A binder for this site has to cover a mixed surface, where greasy side chains on neighbouring strands lie beside histidines, exposed backbone and charged loops. The chemical problem is to bury the first without depriving the others of polar partners. The target is a spore coat protein U domain-containing protein from Nitratireductor sp., and the binder is a 116-residue nanobody.

Target: MFGNSNRGSGRKITAALSALAVSLTFSSPASAKTFEVSAGKPTVLFAIGRYDQNSCTSGRQPKYTLKQPEHGKLSVISHAVKLEKGPCKGKTMTPLWVIYHPSGGYRGRATGSISYTDYYYGDGSGVPRSRNETIILNIK

Starting nanobody: QVQLVESGGGLVRTGGSLRLSCAASGSSSDYIIWKWYRQAPGLQREWIATIFSGRPTEYASSVEGRFTGSRENEETVYLYLNNLEPEDTAVYYCEVFDLSDNRSYWGQGTQVTVSS

Every structure and outcome here is a model's prediction, not an experimental result. Residues are numbered sequentially along each chain, not by an antibody scheme. Each change is made to the working design, the best one so far.

## Design 1: Ser53Tyr

Ser53, in the binder's CDR2 loop, hydrogen-bonds to the backbone of target Pro42 and Val44. Does Ser53Tyr reduce the binder's hold?

Result: Yes, the predicted hold is reduced. No reliable pose emerges, perhaps because a rigid ring fits poorly so close to the target's backbone.

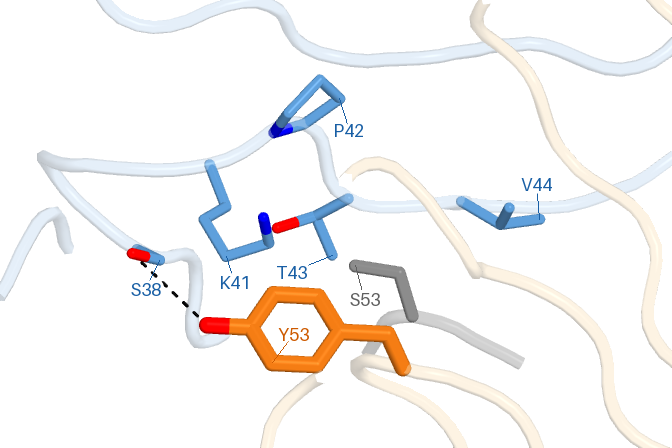
Ser53Tyr near target Lys41, Pro42 and Val44, with the old side chain gray, the new one orange and target residues blue. Throughout, dashed lines are the polar contacts of just the one model drawn; the discussion ignores those that don't recur across predictions.

## Design 2: Phe97His

In CDR3, binder Phe97 rests against target Ile77 and His79. Does Phe97His leave binding better or worse?

Result: Worse, by prediction. The binder's placement becomes uncertain. A smaller, more polar ring probably covers this patch less well.

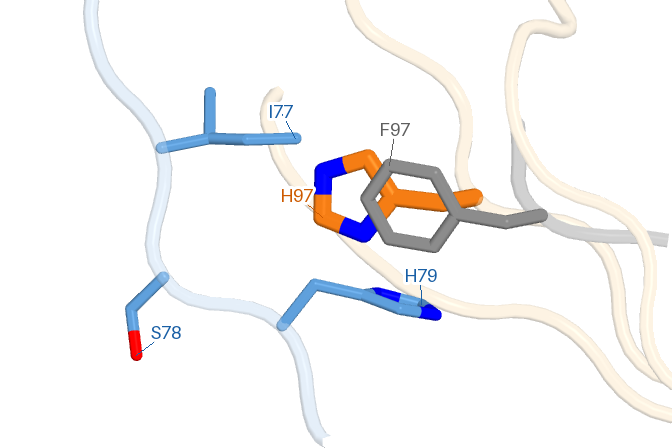
Phe97His beside target Ile77 and His79.

## Design 3: Phe52Gly/Leu99His

Binder Phe52 touches target Val44 and Trp97, while binder Leu99 meets target Pro42, Ile77 and His101. Is it true that Phe52Gly/Leu99His would impair recognition?

Result: True, predicted recognition is badly impaired, with no dependable pose. Both changes remove hydrophobic surface, so either could be responsible.

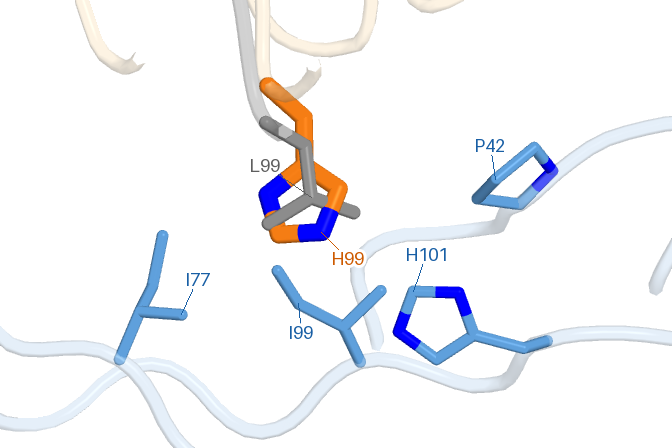
Leu99His among target Pro42, Ile77, Ile99 and His101.

## Design 4: Ile32Asn/Phe52Val

Binder Ile32, in CDR1, contacts target Pro42, Val44 and Ile99, sharing that valine with binder Phe52. Does binding survive Ile32Asn/Phe52Val intact?

Result: No, predicted binding weakens sharply. No clear pose remains. Added polarity and lost bulk may both spoil the packing.

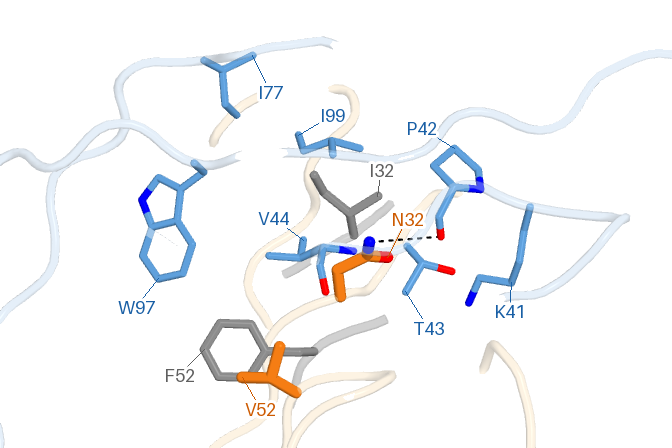
Ile32Asn/Phe52Val facing target Pro42, Val44, Trp97 and Ile99.

## Design 5: Phe52Ser

This change alone replaces the binder ring lying against target Val44 and Trp97. Is Phe52Ser affinity-enhancing, affinity-reducing or neutral?

Result: Strongly affinity-reducing in the model. The binder has no settled position, which suggests that a small hydroxyl cannot substitute for the ring.

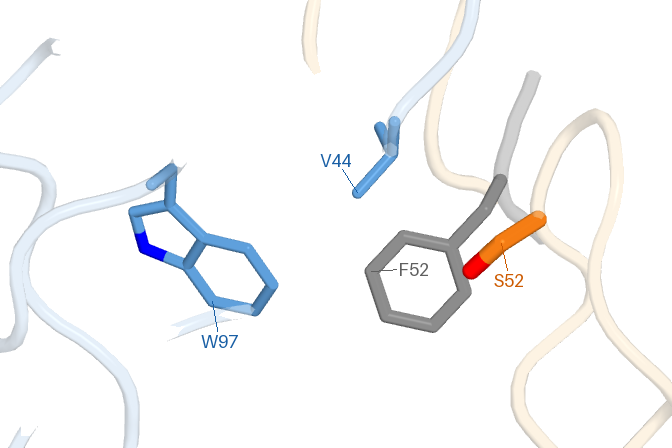
Phe52Ser beside target Val44 and Trp97.

## Design 6: Phe52Tyr/Phe97Tyr

Two binder rings gain hydroxyls, one by target Val44 and Trp97, the other by target Ile77 and His79. Does Phe52Tyr/Phe97Tyr loosen the hold?

Result: No, the predicted hold is about the same. Both tyrosines keep those partners, probably because the rings are preserved. The starting nanobody remains the working design.

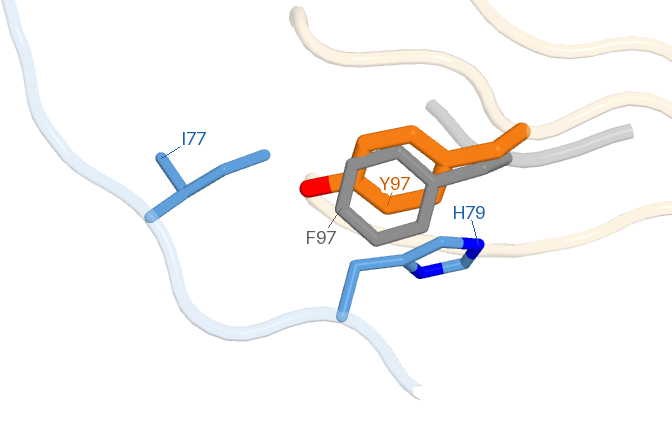
Phe97Tyr beside target Ile77 and His79.

## Design 7: Phe97Gln

A flexible amide replaces the binder ring touching target Ile77 and His79. Is binding better or worse with Phe97Gln?

Result: Far worse, the model predicts, and it offers no trustworthy pose. Together with the histidine and tyrosine results, this suggests a preference for a broad aromatic face.

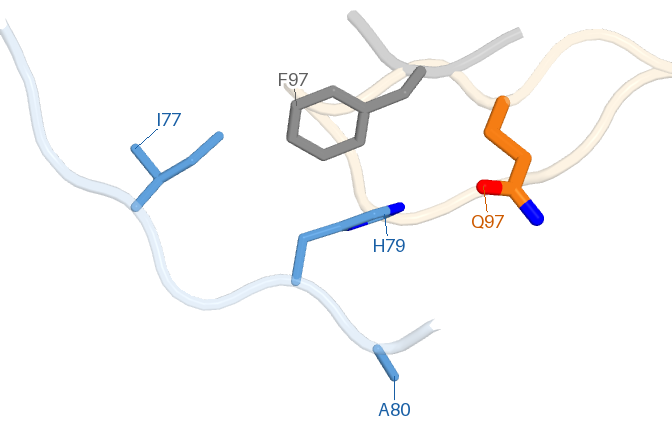
Phe97Gln near target Ile77, His79 and Ala80.

## Design 8: Ser29Gly/Ile33Tyr

In CDR1, binder Ser29 has no consistent partner, and Ile33 leans on target His79. Would Ser29Gly/Ile33Tyr impair recognition?

Result: No, predicted recognition improves, and this becomes the working design. The Gly29 backbone hydrogen-bonds to target Lys41. Tyr33 lies against target His79 and Trp97, hydrogen-bonding to the histidine.

The pose also shifts: binder Lys35 trades its bond to target Ala80 for a salt bridge with Glu84, and the framework reaches target Lys85, while binder Ile32 and Phe52 lose some packing. Either change could drive the gain.

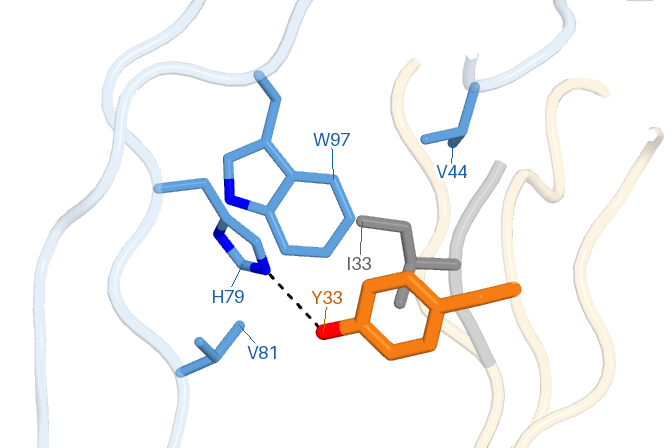
Ile33Tyr among target Val44, His79, Val81 and Trp97.

## Design 9: Phe97Trp

In the shifted pose, binder Phe97 touches only target His79. Does binding survive Phe97Trp?

Result: Yes, and it is predicted to improve, so the change is kept. The tryptophan hydrogen-bonds to target His79 and spreads across target His79, Trp97 and Ile99. Binder Asn102 gains bonds to target Ser78 and His79, though binder Gly29 and Tyr33 lose their hydrogen bonds. Indole likely suits this spot by combining a wide face with an NH donor.

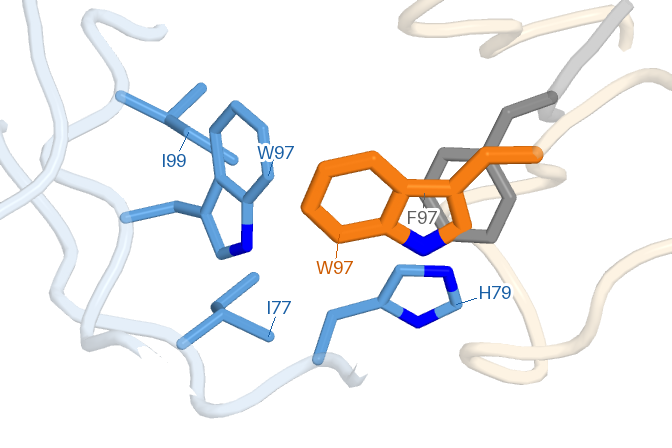
Phe97Trp among target Ile77, His79, Trp97 and Ile99.

## Design 10: Lys35Ala/Leu99Asp

Binder Lys35 pairs with target Glu84 and bonds to the backbone of target Lys82. Binder Leu99 covers target Pro42 and Ile77. Does Lys35Ala/Leu99Asp enhance affinity, reduce it or leave it alone?

Result: It greatly reduces predicted affinity, leaving no reliable pose. The lost salt bridge, a carboxylate on a greasy patch, or both could be the cause.

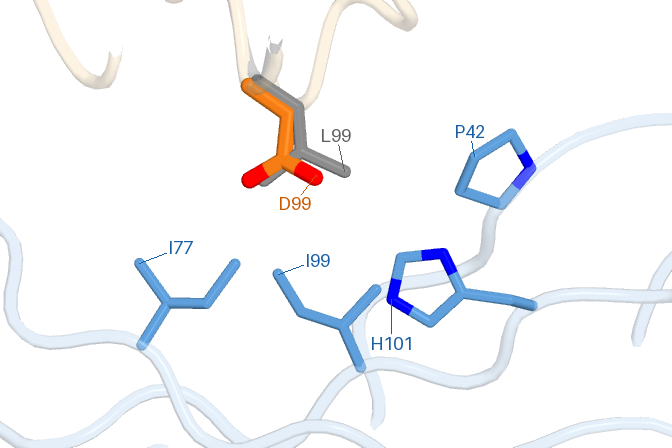
Leu99Asp laid onto the earlier pose, near target Pro42, Ile77, Ile99 and His101.

## Design 11: Ile32Ser

Binder Ile32 now sits against target Val44 and Ile99. Does Ile32Ser reduce the hold?

Result: Yes, the modelled hold is reduced. Serine only grazes target Val44. Binder Trp97 and Leu99 pick up contact with that valine, but apparently cannot make up for the missing isoleucine.

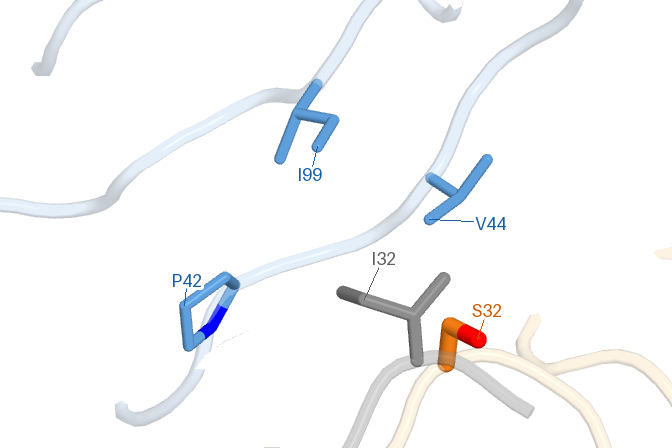
Ile32Ser facing target Pro42, Val44 and Ile99.

## Design 12: Ser53Arg

Binder Ser53 still hydrogen-bonds to the backbone of target Pro42. With Ser53Arg, does the nanobody bind its target better or worse than the working design does?

Result: Better, by prediction, and the change joins the working design. Arginine keeps the bond and lies along target Lys41. Binder Ile32 regains target Pro42, while binder Arg55 loses its packing against target Val44. Unlike tyrosine's ring, a flexible chain may add contact without crowding, despite the like charge nearby.

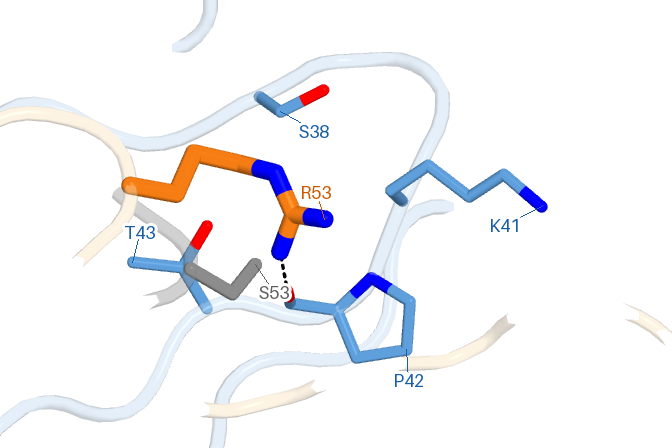
Ser53Arg near target Ser38, Lys41, Pro42 and Thr43.

## Design 13: Ser104Asp

In CDR3, binder Ser104 hydrogen-bonds to target His79. Is it true that Ser104Asp would impair recognition?

Result: True, computed recognition is impaired. The aspartate forms a salt bridge with target Lys33, but the pose shifts, and binder Ile32 and Trp97 both lose target Ile99. The lost packing seems to outweigh the new charge pair.

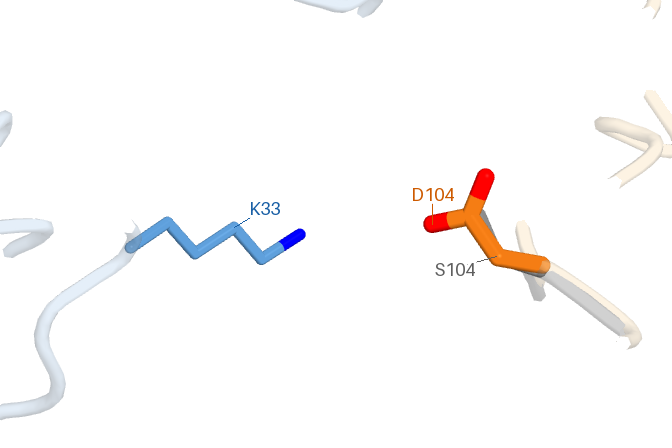
Ser104Asp and target Lys33, with the old binder laid onto the new pose.

## Design 14: Arg53Lys/Glu58Phe

Binder Arg53 engages target Lys41 and Pro42, whereas binder Glu58 has no lasting contact. Does binding come through Arg53Lys/Glu58Phe intact?

Result: No, it is predicted to weaken greatly, and the pose is unresolved. Lysine may not reproduce arginine's contacts, but its effect cannot be separated from the phenylalanine's.

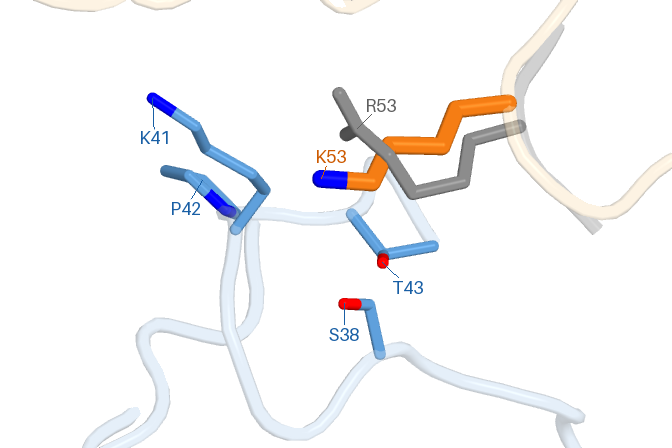
Arg53Lys laid onto the earlier pose, near target Lys41 and Pro42.

## Design 15: Trp97Leu

Binder Trp97 spans target His79, Trp97 and Ile99. Is Trp97Leu affinity-enhancing, affinity-reducing or neutral?

Result: Strongly affinity-reducing, by prediction. Leucine touches only target His79 and cannot hydrogen-bond to it, while binder Ile32 and Phe52 also lose contacts. Hydrophobicity alone appears insufficient here.

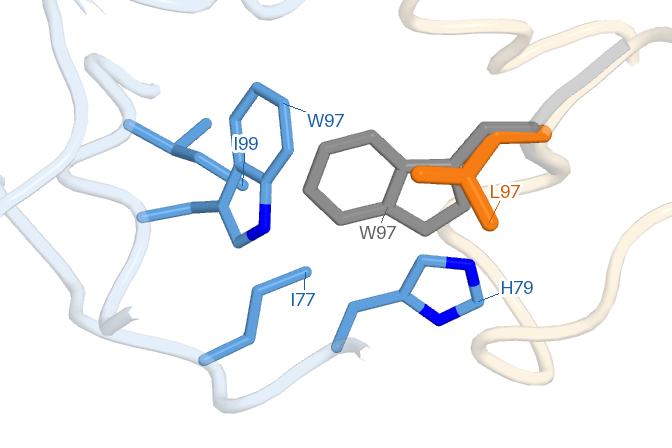
Trp97Leu among target Ile77, His79, Trp97 and Ile99.

## Design 16: Trp97Tyr

A phenol replaces the binder indole that bonds to target His79 and reaches target Trp97 and Ile99. Does Trp97Tyr weaken the hold?

Result: Yes, the predicted hold is much weaker. Tyrosine keeps only the packing against target His79. Binder Tyr33 regains its bond to that histidine, but binder Ile32, Leu99 and Asn102 each lose a contact. A single ring probably lacks the reach.

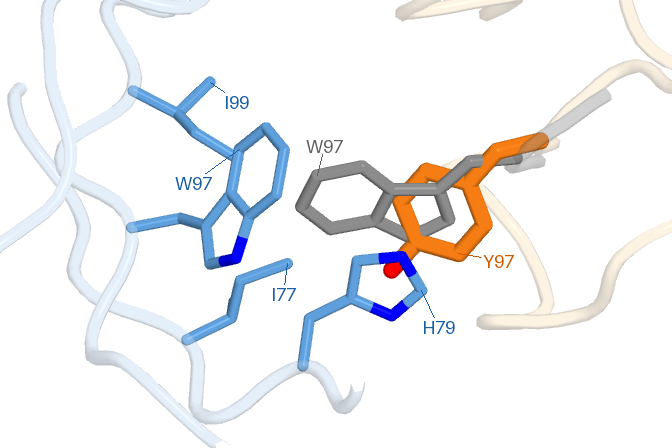
Trp97Tyr among target Ile77, His79, Trp97 and Ile99.

## Design 17: Arg55Leu

In CDR2, binder Arg55 only brushes target Val44 and Leu45. Is binding better or worse after Arg55Leu?

Result: Far worse in the model. Leucine settles against target His79 and Trp97 in a different pose. Arginine's faint contacts do not explain so large a loss.

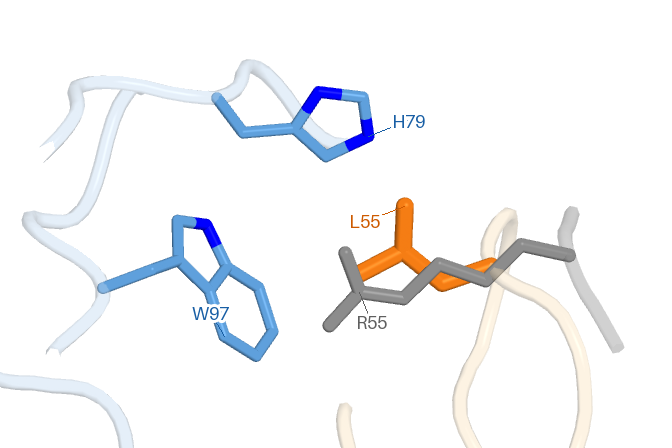
Arg55Leu and target His79 and Trp97, with the old binder laid onto the new pose.

## What this target wants

The best overall is design 12, carrying Ser29Gly/Ile33Tyr/Ser53Arg/Phe97Trp. It is predicted to bind far better than the starting nanobody, and its interface is modelled with confidence.

Final nanobody: QVQLVESGGGLVRTGGSLRLSCAASGSSGDYIYWKWYRQAPGLQREWIATIFRGRPTEYASSVEGRFTGSRENEETVYLYLNNLEPEDTAVYYCEVWDLSDNRSYWGQGTQVTVSS

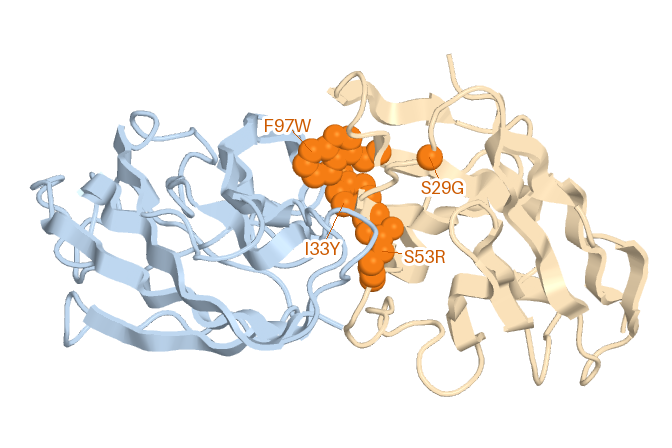
The final complex, with the target pale blue, the binder pale orange and side chains that differ from the start as orange spheres.

The predictions favor a hydrophobic centre over target Pro42, Val44, Ile77, Trp97 and Ile99. On the binder, that means aliphatic side chains at 32 and 99, an aromatic ring at 52, and tryptophan at 97, which also hydrogen-bonds to target His79. Binder Tyr33 extends this patch, though it is tested only together with Gly29.

Around that centre, they favor polar contacts. Binder Arg53 bonds to the backbone of target Pro42, binder Asn102 and Ser104 meet target His79, and binder Asp30 and Lys35 pair with target Lys41 and Glu84, respectively. Support for binder Lys35 and Leu99 comes only from paired changes, and Asp30 is untested.

The predictions argue against small polar side chains at binder positions 32 and 52, the smaller alternatives to tryptophan tried at 97, aspartate at 104 and leucine at 55. Those last two each make an attractive new contact yet fare worse in an altered pose, so a change is best judged by what happens across the whole interface.